The target was an archaeal uL29, a protein of the large ribosomal subunit, and the binder was a 119-residue nanobody.

Target sequence: MVLKASDVREMDYLERRRALVDLREELMMLYSTQTGGGVSDNPAKAKILRKQIARILTVINEEKQEQFEDEV

Starting nanobody: QVQLVESGGGLVQAGGSLRLSCAASGSISRIRFMGWYRQAPGKQRELVATIHDDGSTNYADSVKGRFTISRDNAKNTVYLQMNSLKPEDTAVYYCRHITRQNGAFAIYWGQGTQVTVSS

Backbone model:
Amino acid sequence: MVLKASDVREMDYLERRRALVDLREELMMLYSTQTGGGVSDNPAKAKILRKQIARILTVINEEKQEQFEDEV
Amino acid sequence: QVQLVESGGGLVQAGGSLRLSCAASGSISRIRFMGWYRQAPGKQRELVATIHDDGSTNYADSVKGRFTISRDNAKNTVYLQMNSLKPEDTAVYYCRHITRQNGAFAIYWGQGTQVTVSS
Repeated sequence: MVLKASDVREMDYLERRRALVDLREELMMLYSTQTGGGVSDNPAKAKILRKQIARILTVINEEKQEQFEDEV
Repeated sequence: QVQLVESGGGLVQAGGSLRLSCAASGSISRIRFMGWYRQAPGKQRELVATIHDDGSTNYADSVKGRFTISRDNAKNTVYLQMNSLKPEDTAVYYCRHITRQNGAFAIYWGQGTQVTVSS
């Protein structure tokens, strides 16, 4: 279920940015649960989130080198 | 598991209109992004239009002003209203959904529906 780089390249740039925000927010929530007195960690979920973030960032960085992004 | 079913394709004369529909079924979590892509014979698949769950849209330059994407979140369905069709719009049209499942994003493609615009 993890998006491949080819899958991410099929996404629009706005979709990539919003997906990145969602994943970072969920990872932050997961870490807060681990350290802030919530349910014990789910290391498999954290690994999946980090892997997807890295994949999206790689594609975003590749396209920034080729063309400018929006200012927002 | 998500399954996408396209409908509404067919043969139409130049200047005509078609409305494509794509319904999602199966174990559906939140569908974040919906979109339409197309692939003409001998060409790479290209973006036609995308729509986010907040209603924001993006269109390819070649279809701006002629095509309108919309979604019905209650039915998990995306639509593409295609007006002023040109022979250049002839392609297999694919819908694509991106969902959140188990803390991850997943991508799903439909089988494609043929749109043929005769001159």

The site was mostly helical. It ran from the target's N-terminus past the charged Asp7, Glu10, Glu15, Arg18, Asp22 and Glu26, with nonpolar residues among them, to a helical stretch spanning Lys45 to Gln52. Numbering is sequential along each chain, not by an antibody scheme, and all mutations were in the nanobody. Every structure and binding outcome here was predicted, and none was measured.

## Mutant 1

The mutation p.Ala106Leu replaced a CDR3 alanine that only grazed target Leu3. The mutant ranked higher than the starting nanobody and became the working design. Leu106 lay against target Met1 and Val2, while its neighbors Phe105 and Ile107 gained backbone hydrogen bonds to the backbones of target Leu3 and Met1. The longer nonpolar side chain probably helped hold the target's N-terminus alongside CDR3.

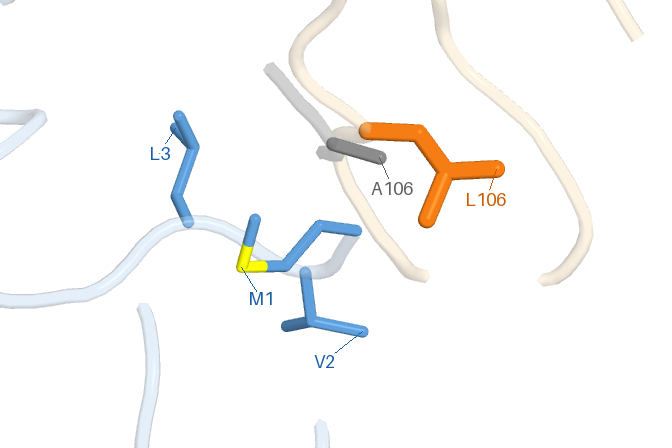
The p.Ala106Leu site with target Met1, Val2 and Leu3; in close-ups, the old side chain is gray, the new one orange and the target blue. In every panel, a dashed line is a polar contact in that particular model; only those that persist from model to model count as bonds in the text.

## Mutant 2

In p.Ile98Ser + p.Gly103Pro + p.Phe105Tyr, three CDR3 residues changed. Ile98 had rested on target Met11, Gly103 had skirted the Lys45 helix, and Phe105 had touched target Leu3, Ala19, Asp22 and Leu23. Predicted binding was reduced. Ser98 hydrogen-bonded to target Glu15 but left Met11, Pro103 met target Lys45 and Ile48, and Tyr105 lacked the backbone bond to target Leu3. Losing nonpolar and backbone contacts may have outweighed the gains, though no single mutation could be blamed.

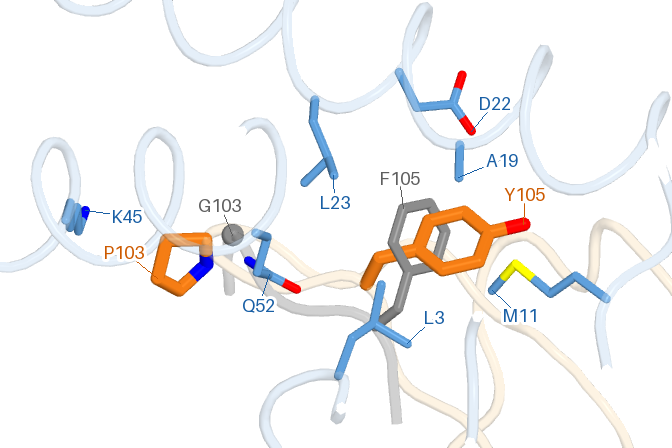
The p.Phe105Tyr and p.Gly103Pro sites with target Leu3, Met11, Ala19, Leu23, Lys45 and Gln52.

## Mutant 3

Phe33 of CDR1, which covered target Met11, Glu15, Arg18 and Ala19, was changed by p.Phe33Lys. The mutant ranked far lower, and no reliable binding arrangement emerged. Lysine might have paired with target Glu15, but a flexible, charged chain was presumably a poor substitute for a flat ring against this helix.

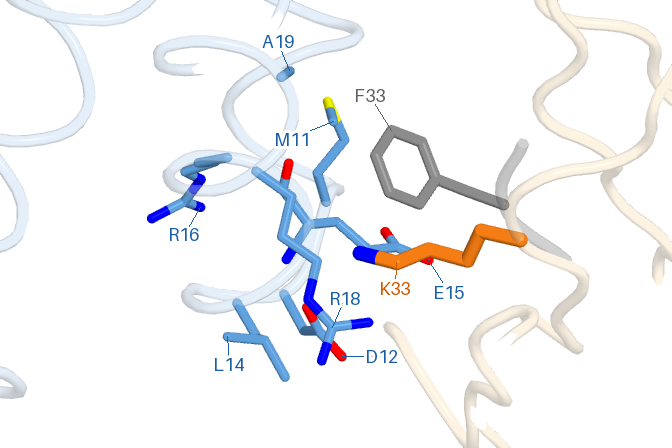
The p.Phe33Lys mutant laid onto the working design's pose, with target Met11, Glu15, Arg18 and Ala19.

## Mutant 4

The pair p.Ala104Ile + p.Ile107Phe enlarged two CDR3 residues. Ala104 had brushed target Ile48 and Gln52, and Ile107 had contacted target Met1, Leu3 and Asp7. This was computed to be strongly unfavorable, leaving the complex uncertain. A ring at 107 may have crowded the target's N-terminus, but the two effects were not separated.

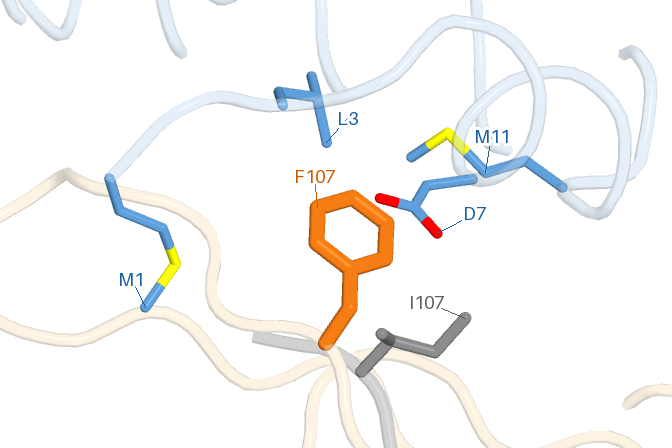
The p.Ile107Phe site with target Met1, Leu3, Asp7 and Met11.

## Mutant 5

With p.Ile98Leu + p.Ile107Val, the isoleucines facing target Met11 and the target's N-terminus both stayed aliphatic. Predicted binding was essentially unchanged, and the working design stood. Leu98 and Val107 kept the same partners, including the backbone bond from 107 to target Met1, suggesting that neither position needed isoleucine's exact shape.

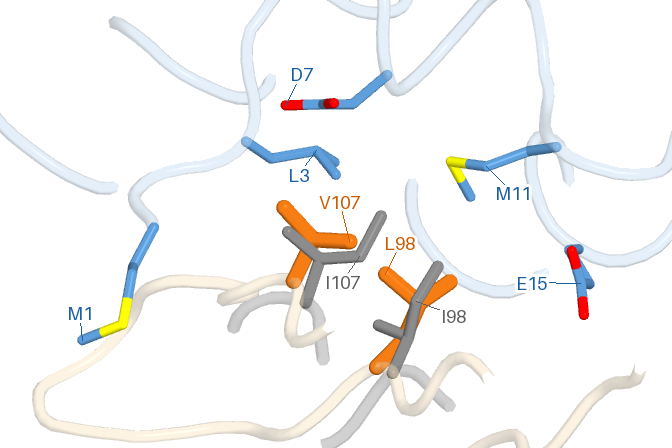
The p.Ile107Val and p.Ile98Leu sites with target Met1, Leu3, Asp7, Met11 and Glu15.

## Mutant 6

The combination p.Phe33Tyr + p.Ile98Val + p.Gly103Ile altered two residues touching target Met11 and the glycine near target Glu26, Lys45 and Leu49. It ranked much lower, and its placement on the target was unreliable. A buried hydroxyl at 33, a shorter chain at 98 or branching at 103 could each have contributed.

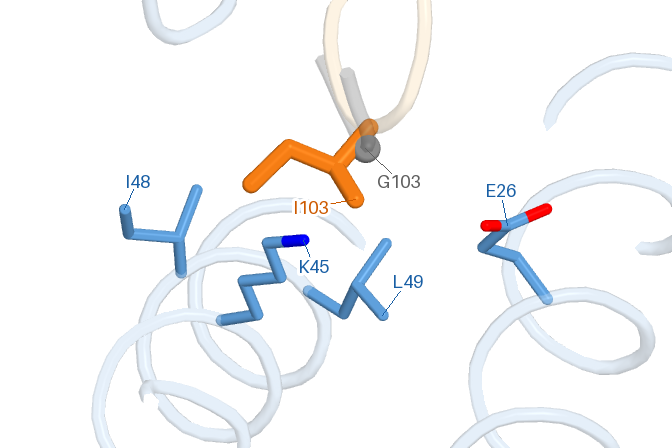
The p.Gly103Ile site with target Glu26, Lys45, Ile48 and Leu49.

## Mutant 7

Arg96 of CDR3 had formed a salt bridge with target Glu15 before p.Arg96Phe. Predicted binding was sharply reduced, with no dependable model of the complex. Phenylalanine could offer neither charge nor hydrogen bonds, so the glutamate was probably left without its partner.

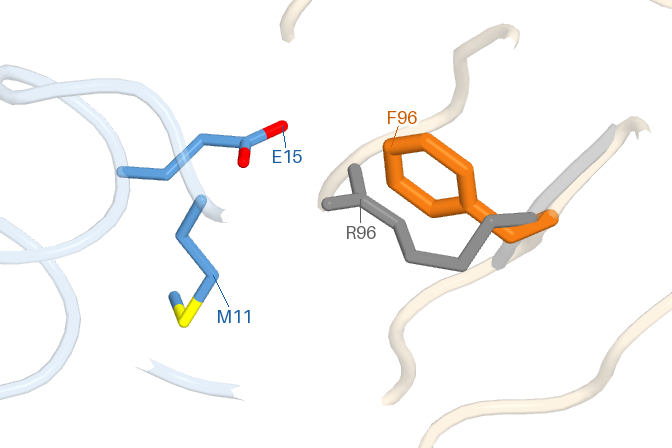
The p.Arg96Phe mutant laid onto the working design's pose, with target Met11 and Glu15.

## Mutant 8

The mutation p.Phe33Ile put an aliphatic side chain where the ring had covered target Met11, Glu15, Arg18 and Ala19. It was computed to be highly unfavorable and gave no trustworthy pose. Together with the lysine result, this suggested that position 33 needed phenylalanine's broad, flat shape as well as its nonpolar character.

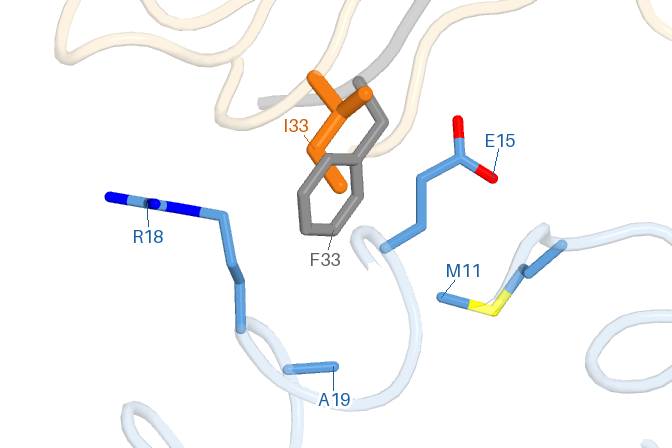
The p.Phe33Ile site with target Met11, Glu15, Arg18 and Ala19.

## Mutant 9

In p.Ala104Leu, the CDR3 alanine lying loosely near target Ile48 and Gln52 was lengthened. The mutant ranked about level with the working design and was not kept. Leu104 reached target Ile48 and Leu49, and Arg100 gained a salt bridge to target Asp22, but Phe105 lost its backbone bond to target Leu3. The gains and loss may have cancelled.

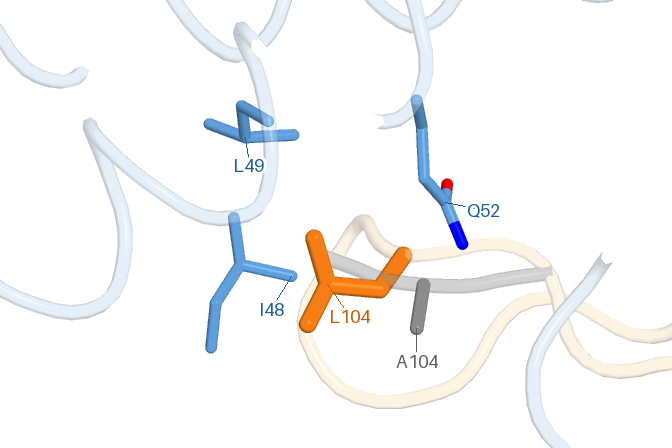
The p.Ala104Leu site with target Ile48, Leu49 and Gln52.

## Mutant 10

The set p.Arg32Gln + p.Ile98Phe + p.Asn102Arg changed a CDR1 arginine paired with target Asp22, the isoleucine on target Met11, and a CDR3 asparagine just within reach of target Lys45. Predicted binding was greatly reduced, and the binding mode was unresolved. A lost salt bridge, crowding at 98 and repulsion from target Lys45 were all plausible causes.

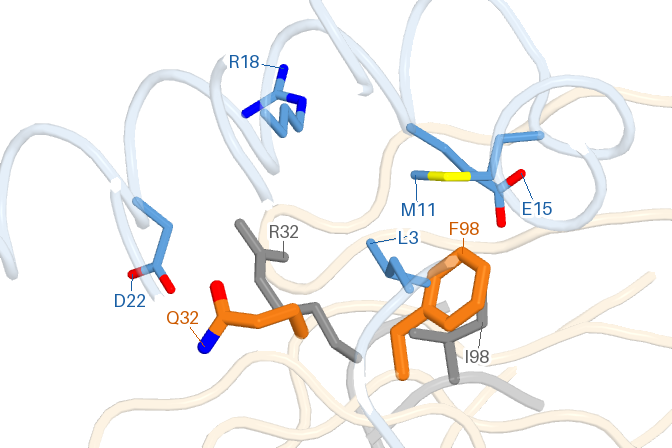
The p.Ile98Phe and p.Arg32Gln sites with target Met11, Glu15, Arg18 and Asp22.

## Mutant 11

Two large aromatics entered CDR2 through p.His52Tyr + p.Asp53Trp. In the working design, His52 had contacted target Asp12, Leu14 and Glu15, and Asp53 had paired with target Arg18. The effect was computed to be neutral, and neither mutation was retained. Tyr52 kept the histidine's partners, and both rings lay against target Arg18, perhaps compensating for the lost salt bridge.

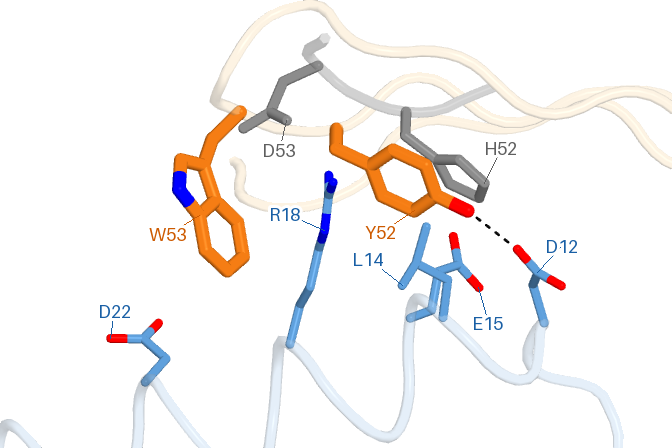
The p.His52Tyr and p.Asp53Trp sites with target Asp12, Leu14, Glu15 and Arg18.

## Mutant 12

The mutations p.Asp53Pro + p.Gly103Arg + p.Phe105Ala replaced an acid paired with target Arg18, the glycine by target Lys45, and the ring among target Leu3, Ala19 and Leu23. The mutant ranked far below the working design and could not be placed with confidence. Emptying that nonpolar patch was a likely cost, although proline in CDR2 or arginine near a lysine could also have hurt.

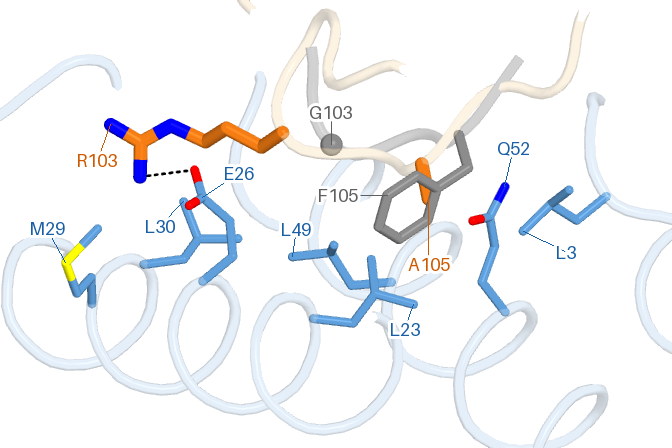
The p.Phe105Ala and p.Gly103Arg sites with target Leu3, Leu23, Glu26, Leu49 and Gln52.

## Mutant 13

In p.Asn102Asp + p.Phe105Trp, the asparagine near target Lys45 changed along with the ring touching target Leu3, Ala19, Asp22 and Leu23. Predicted binding was improved, making this the working design. Trp105 kept those contacts and added a hydrogen bond to the backbone of target Ala19, while Arg100 gained a salt bridge to target Asp22. Asp102 remained only marginally in contact with target Lys45. The indole, both a larger surface and a hydrogen-bond donor, may have helped, as may the complementary charge at 102; neither was tested alone.

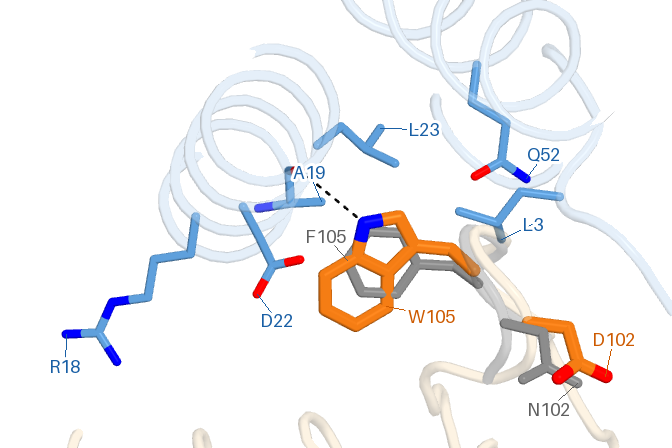
The p.Phe105Trp and p.Asn102Asp sites with target Leu3, Ala19, Asp22, Leu23 and Gln52.

## Mutant 14

The mutation p.Gly103Ala added a methyl group to the glycine hovering near target Glu26 and the Lys45 helix. Predicted binding was about the same, so glycine stayed. Ala103 touched target Lys45, Ile48 and Leu49, and its backbone hydrogen-bonded to target Gln52. There was apparently room for a small side chain, but little benefit.

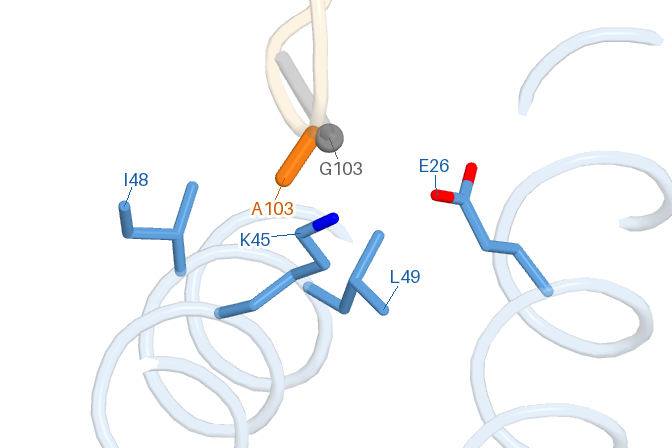
The p.Gly103Ala site with target Glu26, Lys45, Ile48 and Leu49.

## Mutant 15

Ser56 of CDR2, in glancing contact with target Leu14 and Arg18, was replaced by p.Ser56Ile. This was computed to be unfavorable. Ile56 hardly reached target Leu14, while the bonds from Arg100 to target Asp22 and from Trp105 to target Ala19 disappeared, as did the contact of Trp109 with target Glu10. The local contacts did not explain these distant losses.

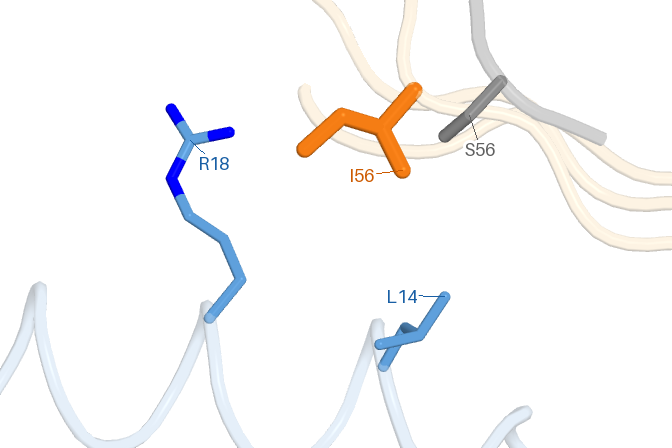
The p.Ser56Ile site with target Leu14 and Arg18.

## Mutant 16

The same mutation returned in p.Ser56Ile + p.Ile98Leu + p.Ile107Ala. Ser56 had lain near target Leu14, Ile98 on target Met11, and Ile107 against target Leu3 and Asp7. The mutant ranked higher, and all three mutations entered the working design. Ile56 was still peripheral and Leu98 stayed on target Met11. Ala107 gave up target Leu3 but kept its backbone bond to target Met1. New hydrogen bonds joined His52 to target Arg18 and framework Trp109 to target Asp7. Less bulk at 107 may have let the N-terminal region settle, but the gain could only be assigned to the combination.

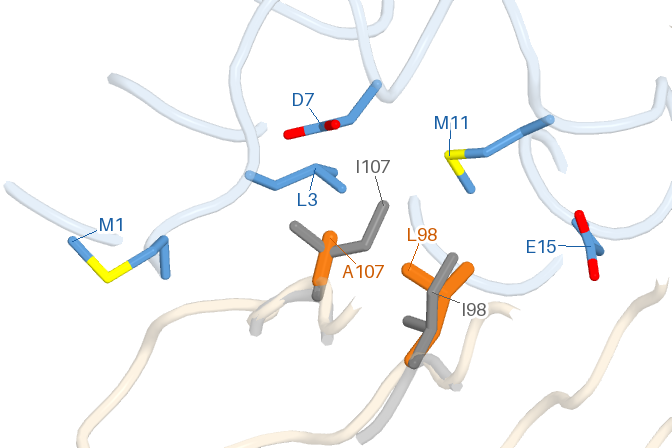
The p.Ile107Ala and p.Ile98Leu sites with target Met1, Leu3, Asp7, Met11 and Glu15.

## Mutant 17

Asp54 of CDR2 had formed a salt bridge with target Arg18 until p.Asp54Pro. Predicted binding was markedly reduced. Pro54 scarcely met the arginine, and His52 moved its hydrogen bond from target Arg18 to Asp12. The lost charge pair probably mattered, though proline may also have strained the loop.

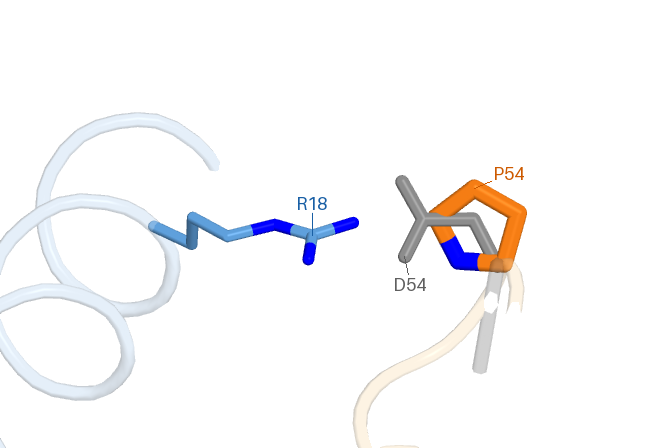
The p.Asp54Pro site with target Arg18.

## Mutant 18

The pair p.Arg96Leu + p.Trp105Thr replaced the partner of target Glu15 and the ring bridging target Leu3, Ala19, Asp22 and Leu23. It ranked far lower, without a credible bound structure. This agreed with earlier losses of charge at 96 and bulk at 105, though their shares here were unknown.

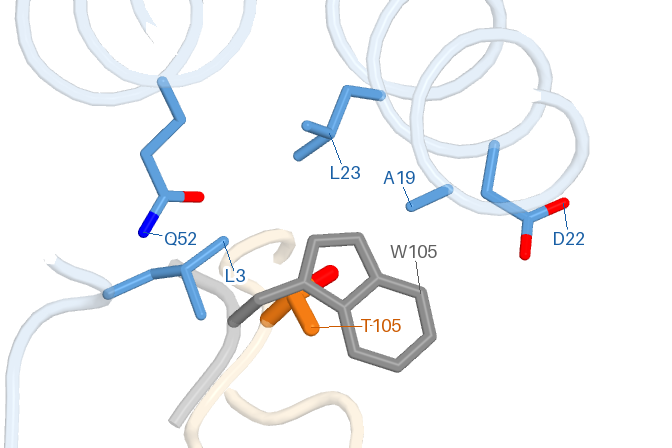
The p.Trp105Thr site with target Leu3, Ala19, Asp22, Leu23 and Gln52.

## Mutant 19

In p.Arg32Lys + p.His52Ser + p.Ala104Ile, Arg32 had paired with target Asp22, His52 had contacted target Leu14, Glu15 and Arg18, and Ala104 had skimmed target Ile48. The combination was computed to be favorable and was carried forward. Lys32 made no lasting contact and Ser52 very little, while Ile104 rested on target Ile48. Phe33 and Ile56 now met target Leu14, and Asp53 paired with target Arg18, although Trp105 lost its bonds to the backbones of target Leu3 and Ala19. The smaller residue at 52 may have let its neighbors close in, but no mutation was isolated. Accepting Ile104 here also pointed toward Phe107 as the difficulty in mutant 4.

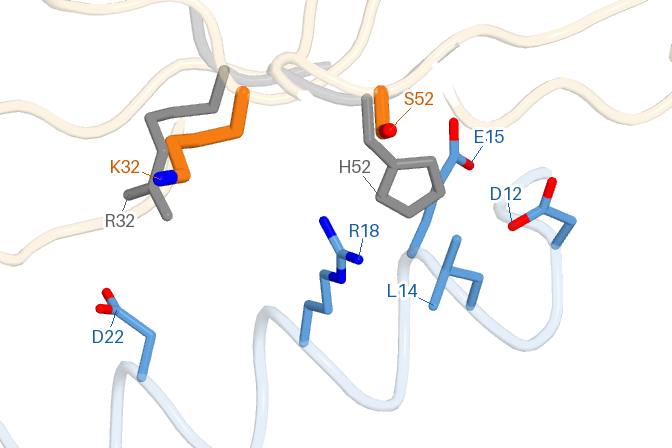
The p.His52Ser and p.Arg32Lys sites with target Asp12, Leu14, Glu15, Arg18 and Asp22.

## What the predictions favored

Mutant 19 was the best design overall, ranking far above the start with a confidently predicted interface. It carried p.Arg32Lys + p.His52Ser + p.Ser56Ile + p.Ile98Leu + p.Asn102Asp + p.Ala104Ile + p.Phe105Trp + p.Ala106Leu + p.Ile107Ala.

Final nanobody: QVQLVESGGGLVQAGGSLRLSCAASGSISRIKFMGWYRQAPGKQRELVATISDDGITNYADSVKGRFTISRDNAKNTVYLQMNSLKPEDTAVYYCRHLTRQDGIWLAYWGQGTQVTVSS

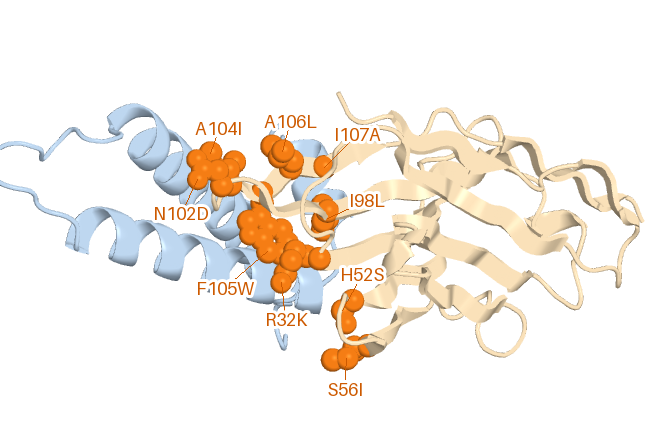
The final complex, with the target pale blue, the nanobody pale orange and side chains differing from the start as orange spheres.

The predictions favored two aromatic anchors: Phe33 against target Leu14, Glu15 and Arg18, and a large ring at 105, tryptophan in the best design, among target Leu3, Ala19 and Leu23. Around them they favored matched charges, most clearly Arg96 with target Glu15 and Asp54 with target Arg18. Arg100 paired with target Asp22 and Glu26, framework Arg45 with target Glu10, and Asp102 with target Lys45, though these pairs were not tested individually.

At the target's N-terminus, the models favored leucine at 106 and a modest side chain at 107, whose backbone bonded to target Met1. Leucine or isoleucine suited 98, while 52 and 104 accepted varied sizes. The changes to avoid were replacing Phe33, removing the charge at 96 or putting proline at 54. On evidence from combined mutations only, the predictions also disfavored shrinking 105 and adding bulk at 103 or 107.